# Side-chain chemistry in a minibinder for a beta/gamma crystallin

The target was a beta/gamma crystallin from Sphingomonas, or possibly one domain of it.

Target sequence: MLRASVTMAMVGLLAAAPAAAKRKTPDAELAELLKGRTAEPAVRCITPTTNDSQRIISGKAIVYGNGRRIWVNVPIGRLDTMRWDDVLVTERFGGQLCRNDQIRVVDRFSRVPRPILRLGEFVPYVKGPARR

Starting minibinder sequence: REYFAQFNGKTYFATVEGEEVTLRVKNGSVTFRLDADPEEVVEQLDLSPEEKEAAIAFIEFLQEEFQ

Nothing here was measured; every structure and every effect on binding was a computed prediction.

## The first strand and the second helix

The first candidate changed the binder's phenylalanine 7 to serine, and its affinity was estimated to be higher than that of the starting design. Phe7, on the first strand, had rested against target Asp85, Val87 and Arg108. Ser7 kept the Val87 contact and formed a hydrogen bond to the backbone of target Asp86, so a small hydroxyl probably suited this charged loop better than a bulky ring. Nearby, binder Tyr3, Phe4 and Thr11 gained contacts with target Val89, Pro48 and Thr50, respectively. This candidate became the working design, the sequence on which further substitutions were made.

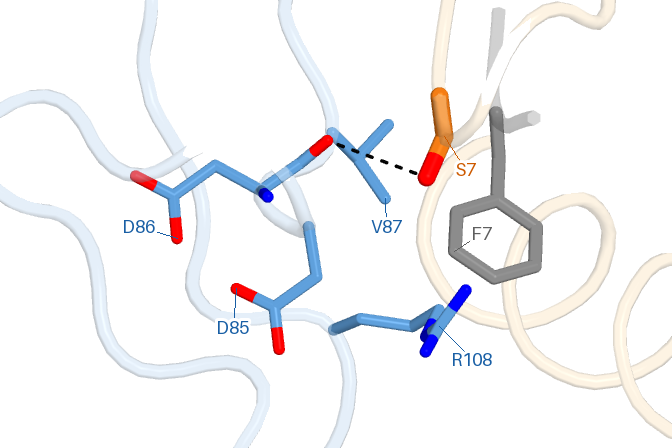
Phenylalanine 7 to serine beside target Asp85, Asp86, Val87 and Arg108, with the old side chain gray, the new one orange and target residues blue. These views use one predicted model apiece and draw its polar contacts as dashes; some don't hold up in repeat predictions, and the text doesn't count them.

For glutamine 6 to leucine, the prediction was that binding stayed about flat. Binder Gln6 had touched target Gln54, Tyr64 and Leu88 and hydrogen-bonded to Tyr64. Leucine kept the Gln54 contact and the main-chain hydrogen bond with target Leu88, but its nonpolar side chain could not reproduce the bond to Tyr64. That bond was apparently worth little, and the working design stood.

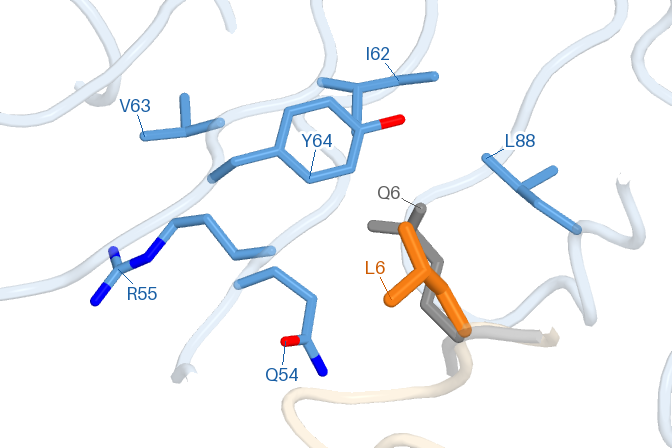
Glutamine 6 to leucine, with target Gln54, Tyr64 and Leu88.

Judged against the working design, glutamine 6 to methionine with phenylalanine 58 to tyrosine conferred diminished predicted binding. Binder Met6 exchanged target Tyr64 for Arg55 and Ile62, while Tyr58, on the binder's second helix, lay against target Val89 as phenylalanine had. A hydroxyl beside a nonpolar valine may have been costly to bury, but the two effects could not be separated. Neither substitution was kept.

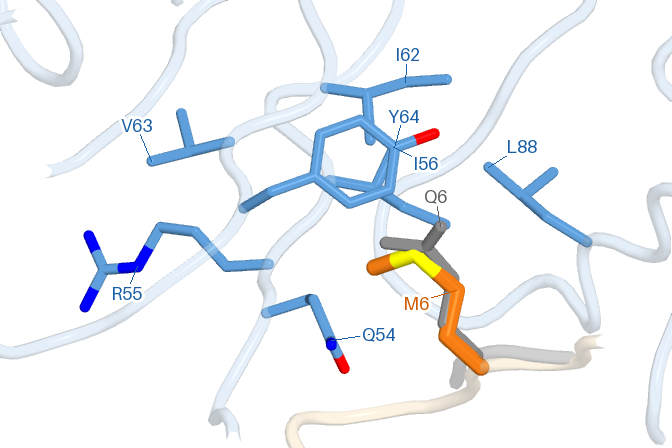
Glutamine 6 to methionine, with target Gln54, Arg55, Ile62, Tyr64 and Leu88.

For tyrosine 3 to arginine with glutamate 60 to proline, computed binding was far lower. Binder Arg3 formed a salt bridge with target Glu91 but lacked the tyrosine's contact with target Val89, which binder Phe61 also lost. Pro60 gave up the helix's salt bridge to target Arg111, and proline, having no backbone amide hydrogen, tends to disrupt helices. Either substitution could have done the damage, and both were dropped.

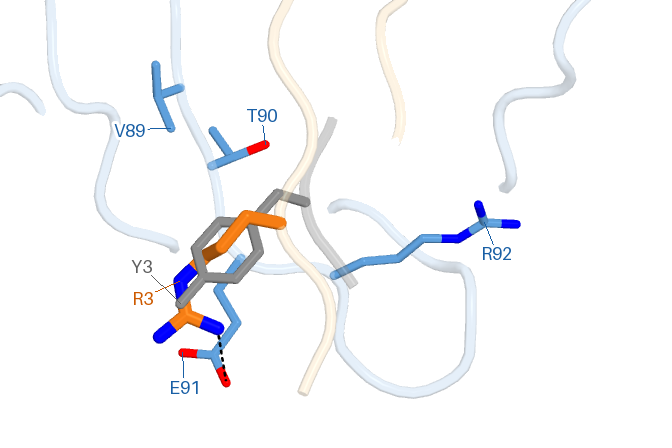
Tyrosine 3 to arginine, with target Val89, Thr90, Glu91 and Arg92.

The candidate carrying phenylalanine 61 to methionine and glutamate 65 to aspartate had an estimated affinity close to that of the working design. On the binder's helix, Met61 still met target Val89 and Arg104, and Asp65 preserved the salt bridge to Arg104. Each replacement retained the character of the original, one hydrophobic and one acidic, which plausibly explained the tolerance. The working design was unchanged.

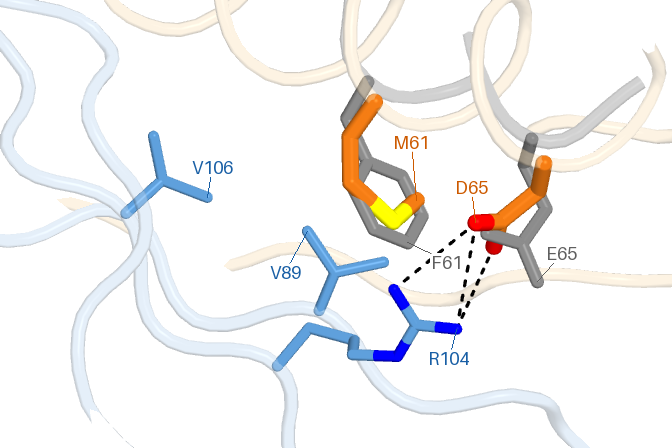
Phenylalanine 61 to methionine and glutamate 65 to aspartate, with target Val89, Arg104 and Val106.

## The first two strands and their connecting loop

The computed call for phenylalanine 13 to isoleucine was that binding went up. Phe13, on the binder's second strand, had contacted target Thr49, Thr50 and Arg92, whereas Ile13 touched only the threonines. The contacts alone did not explain the gain. Isoleucine branches at its beta carbon and favors strand conformations, so it may have steadied the strand or fitted more easily beside the target loop. It was carried forward.

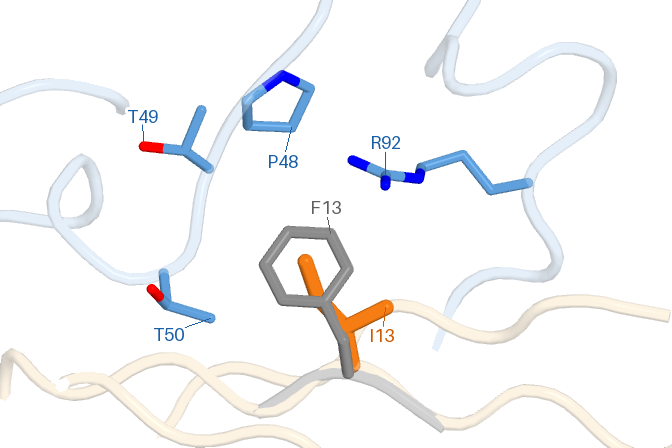
Phenylalanine 13 to isoleucine, with target Pro48, Thr49, Thr50 and Arg92.

Relative to the new working design, alanine 5 to tryptophan with arginine 24 to threonine greatly diminished modelled binding. Binder Ala5 had sat against target Val89, yet the much larger tryptophan only grazed Val87, Leu88 and Val89. Its neighbors were disturbed too: binder Phe4 lost target Leu97, and binder Ser7 switched its hydrogen bond from target Asp86 to Arg108. On the binder's third strand, Thr24 lost a faint contact with target Thr50. Crowding at position 5 was a reasonable inference, although an effect of position 24 on the fold remained possible. The pair was discarded.

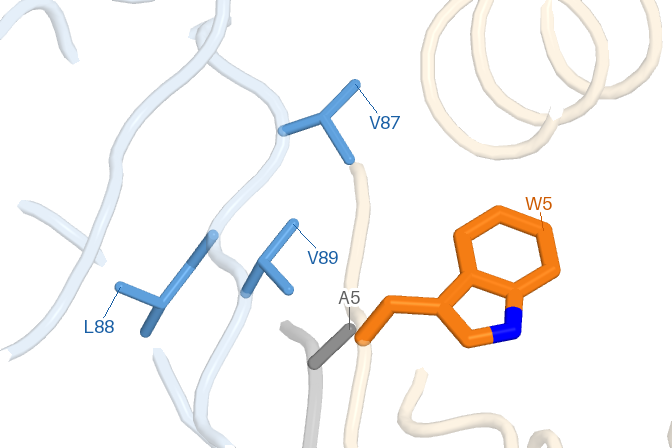
Alanine 5 to tryptophan, with target Val87, Leu88 and Val89.

For asparagine 8 to methionine with threonine 11 to serine, predicted binding was higher. Asn8, in the binder's loop, had hardly reached target Trp84 and Arg108, while Met8 settled against both and against Asp85. A long, flexible, nonpolar side chain can adapt to an indole ring and an arginine's aliphatic stem. Binder Thr11 had hydrogen-bonded to the backbone of target Thr49 and Thr50; Ser11 bonded instead to the backbone of target Asp52 and to Gln54. Either change could have supplied the gain, and both entered the working design.

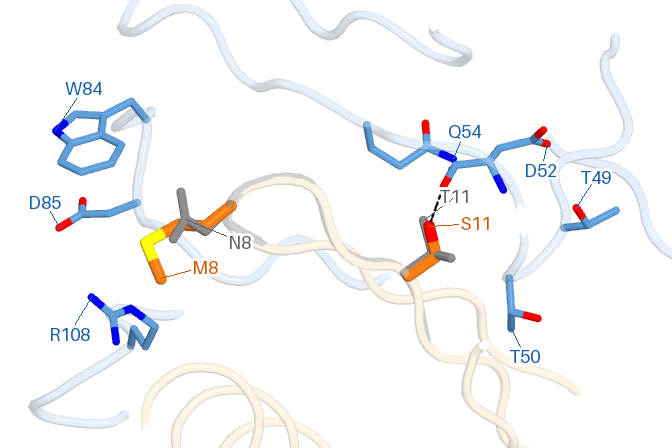
Asparagine 8 to methionine and threonine 11 to serine, with target Thr49, Thr50, Asp52, Gln54, Trp84, Asp85 and Arg108.

Glutamine 6 to leucine was tried again in this new setting, and its estimated affinity was close to that of the working design. Binder Leu6 retained the contacts with target Gln54 and Leu88 and added Ile56 and Tyr64. Touching more hydrophobic surface therefore did not guarantee a better prediction. Glutamine stayed in place.

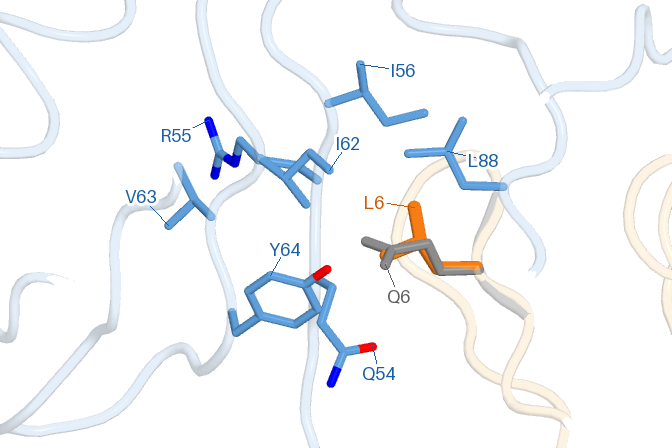
Glutamine 6 to leucine, with target Gln54, Ile56, Tyr64 and Leu88.

With alanine 5 to valine and isoleucine 13 to phenylalanine, the prediction came out flat. Binder Val5 only brushed target Val87 and Leu88. The restored Phe13 spread over target Pro48, Thr49, Thr50 and Arg92, where isoleucine had by now touched only Thr50, but binder Ser11 lost its hydrogen bonds to target Asp52 and Gln54. Gains and losses may have cancelled, or isoleucine's earlier advantage may have depended on its neighbors. The working design kept Ala5 and Ile13.

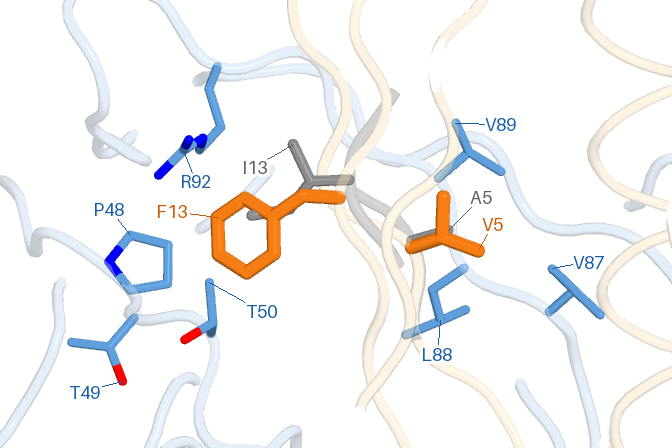
Alanine 5 to valine and isoleucine 13 to phenylalanine, with target Pro48, Thr49, Thr50, Val87, Leu88 and Arg92.

Set against the working design, alanine 5 to leucine with serine 7 to alanine gave weaker predicted binding. Binder Leu5 made only a glancing contact with target Leu88. Binder Ala7 still met target Val87 but had no hydroxyl to offer the Asp86 backbone. The result was consistent with a useful hydrogen bond at position 7, with limited room at position 5, or with both. Neither substitution was retained.

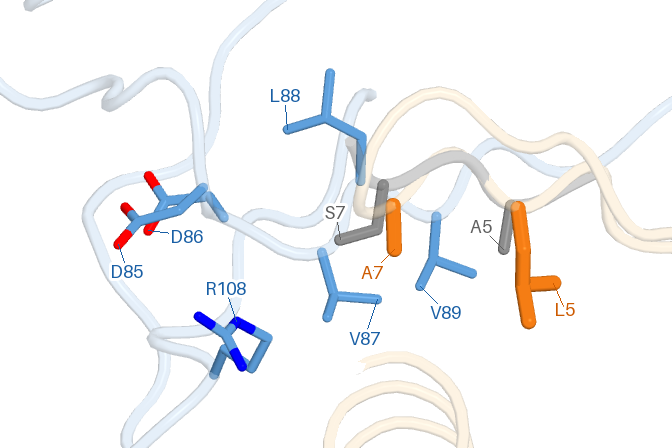
Alanine 5 to leucine and serine 7 to alanine, with target Asp86, Val87, Leu88 and Val89.

## The helix face and the neighboring strands

For arginine 1 to aspartate with phenylalanine 61 to tyrosine, modelled binding was much lower. Reversing the charge at the binder's first residue removed its salt bridge with target Glu91. Binder Tyr61 lay against target Val106 and Arg111 instead of Val89 and Arg104, and the whole binder sat differently on the target. Charge repulsion and a poorly accommodated hydroxyl were both plausible causes, and the pair was set aside.

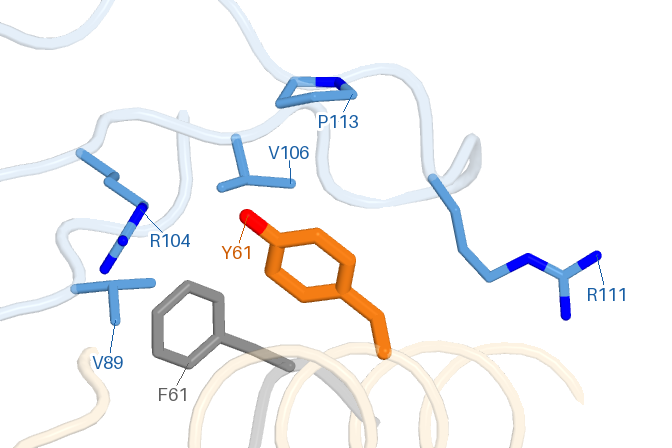
Phenylalanine 61 to tyrosine, with target Val89, Arg104, Val106 and Arg111.

The affinity of the candidate combining glutamine 6 to isoleucine and glutamate 53 to isoleucine was estimated to exceed that of the working design. Binder Ile6 added target Ile56 to its contacts with Gln54 and Leu88, and its branched shape suited a strand. On the helix, Ile53 traded a salt bridge with target Arg108 for close packing against that residue, while still touching target Phe109. Binder Glu50 took over the salt bridge, so the arginine had both a nonpolar neighbor and a countercharge. Both substitutions were carried forward, with their individual shares unknown.

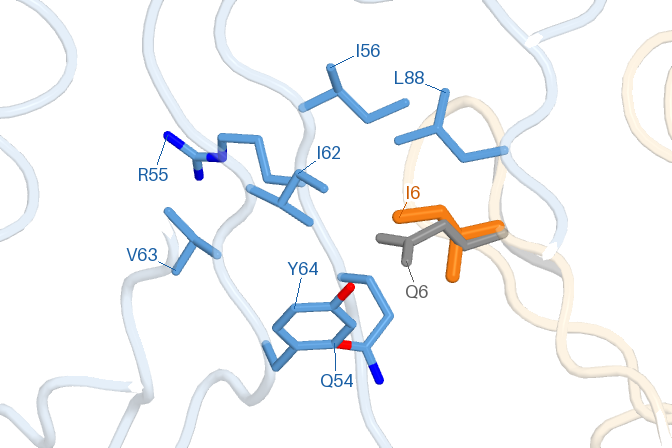
Glutamine 6 to isoleucine, with target Gln54, Ile56 and Leu88.

## The aromatic residues of the binder's sheet

The computed verdict on tyrosine 3 to threonine with phenylalanine 4 to arginine was that binding fell sharply. Binder Tyr3 had covered target Val89 and Glu91, and binder Phe4 had nestled among target Pro48, Gln54, Tyr64, Arg92 and Leu97. The candidate could not be placed reliably on the target, so its new contacts were unknown. Removing both rings probably stripped away central packing, and an arginine would have brought positive charge near target Arg92. The working design kept its rings.

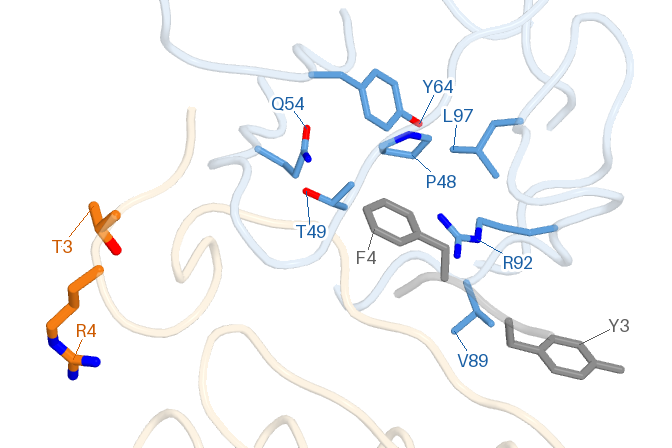
Tyrosine 3 to threonine and phenylalanine 4 to arginine, laid onto the earlier design's pose, with target Pro48, Gln54, Tyr64, Val89, Arg92 and Leu97.

Compared with the working design, tyrosine 12 to serine conferred far weaker predicted binding. Tyr12, on the binder's second strand, had only skimmed target Thr50, and serine only skimmed target Gln54. The salt bridge from binder Glu50 to target Arg108 also disappeared, but the contacts did not readily explain so large a drop. The ring may have supported the binder's own fold, and it was left in place.

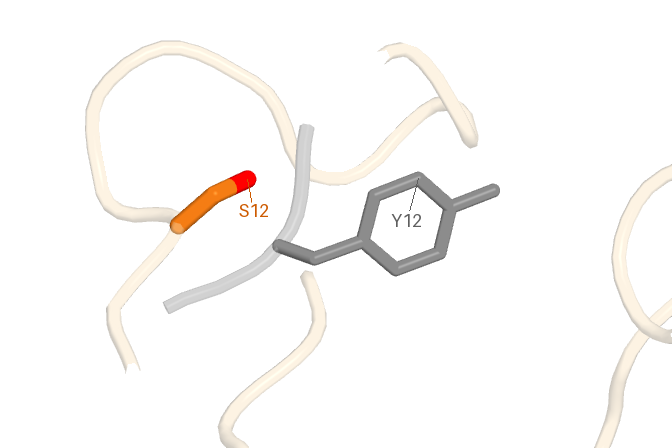
Tyrosine 12 to serine, with the old binder laid onto the new pose and no target residue near enough to draw.

For tyrosine 3 to asparagine, expected binding was far lower. The ring's contacts with target Val89 and Glu91 vanished, and the binder shifted so that Asn3 took the main-chain hydrogen bond with target Arg92 that binder Glu2 had held. Glu2 ended up near the like-charged target Glu91, which lost its salt bridge to binder Arg1. This single substitution suggested that Tyr3 helped hold the paired strands in register, and it was not adopted.

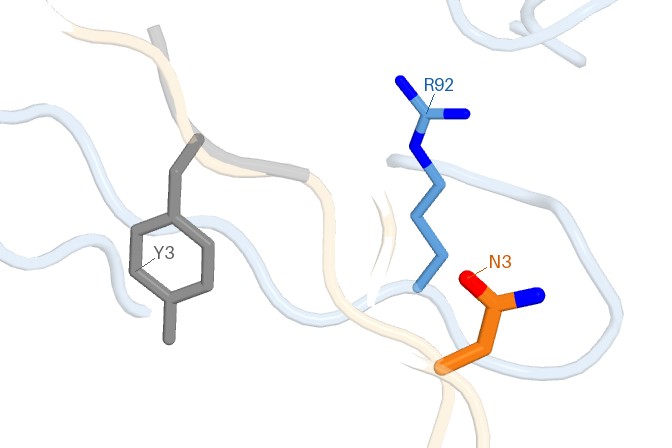
Tyrosine 3 to asparagine beside target Arg92, with the old binder laid onto the new pose.

## Around target Arg108 and Arg104

The glutamate 50 to aspartate candidate had an estimated affinity near that of the working design. The shorter acid on the binder's helix still formed the salt bridge with target Arg108, probably because the long arginine side chain could adjust to either reach. Glu50 was retained.

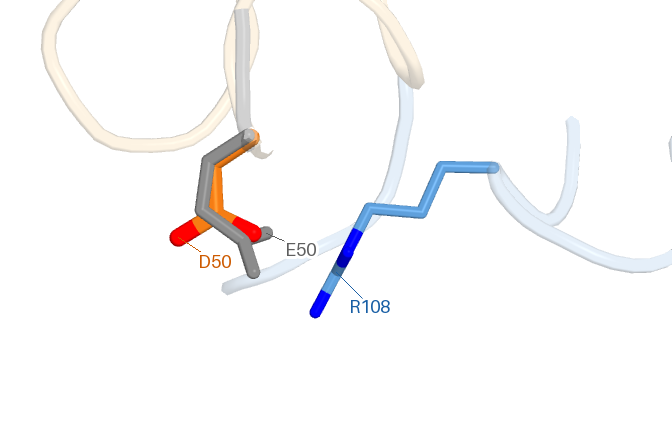
Glutamate 50 to aspartate, with target Arg108.

The prediction for methionine 8 to isoleucine was essentially flat. Binder Ile8 kept target Asp85 and Arg108 but no longer reached Trp84, and binder Gly9 lost its main-chain hydrogen bond with target Gln54. New contacts from binder Ala5 to target Val89 and from binder Ala54 to target Arg108 may have compensated. Methionine remained in the working design.

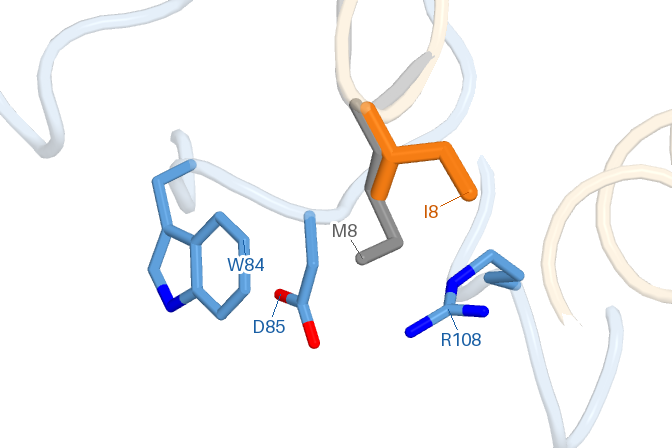
Methionine 8 to isoleucine, with target Trp84, Asp85 and Arg108.

Judged against the working design, glutamate 65 to valine conferred no clear change in predicted binding. Binder Glu65 had formed a salt bridge with target Arg104, whereas valine made no lasting contact with the target. A salt bridge near a chain end may contribute little, since the partners are often mobile and water competes for both charges. The substitution was not kept.

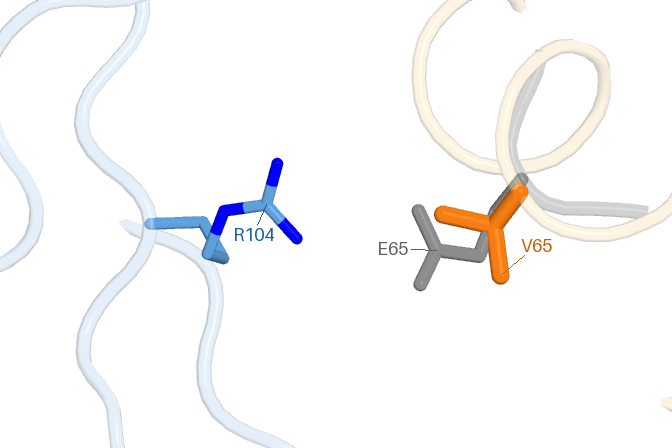
Glutamate 65 to valine, with target Arg104.

## The interface as a whole

The best design overall carried phenylalanine 7 to serine, phenylalanine 13 to isoleucine, asparagine 8 to methionine, threonine 11 to serine, glutamine 6 to isoleucine and glutamate 53 to isoleucine. Its predicted binding was far better than that of the starting design, and its interface was modelled with confidence.

Final sequence: REYFAISMGKSYIATVEGEEVTLRVKNGSVTFRLDADPEEVVEQLDLSPEEKIAAIAFIEFLQEEFQ

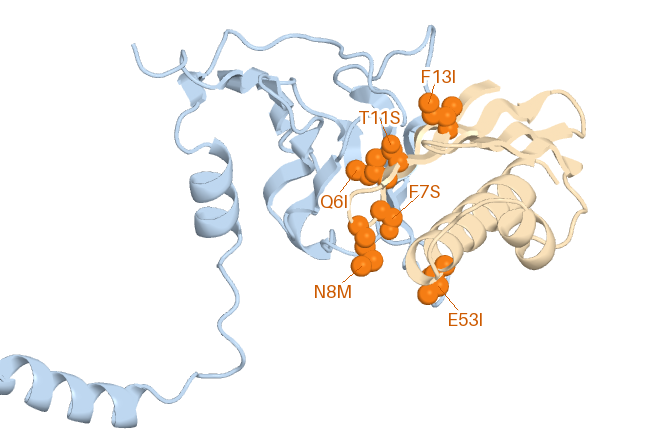
The final complex, with the target pale blue, the binder pale orange and the side chains that differ from the start shown as orange spheres.

The predictions favored a binder whose first strand paired with the backbone of target Leu88, Thr90 and Arg92 and presented aromatic rings at positions 3 and 4. Binder Tyr3 covered target Val89 and Glu91, Phe4 sat by target Pro48, Tyr64 and Leu97, and a positive residue at position 1 complemented target Glu91. Further along the binder, they favored a small side chain at position 5, serine at 7 to bond with the target Asp86 backbone, and isoleucine at 13, although that preference may have depended on context. Binder position 6 accepted glutamine, leucine or isoleucine, and a hydrophobic residue at 8 did well alongside serine at 11.

On the binder's helix, the favored arrangement placed nonpolar residues at 58 and 61 against target Val89, isoleucine at 53 against target Arg108 and Phe109, and acids at 50 and 60 opposite target Arg108 and Arg111. The acid at 65 appeared dispensable.

The clearest predicted liabilities were small polar replacements for binder Tyr3 and Tyr12, the latter despite its scant contact with the target. Paired substitutions also argued, less directly, against bulk at binder position 5, an acid at 1, arginine at 4, proline at 60 and tyrosine at 58 or 61.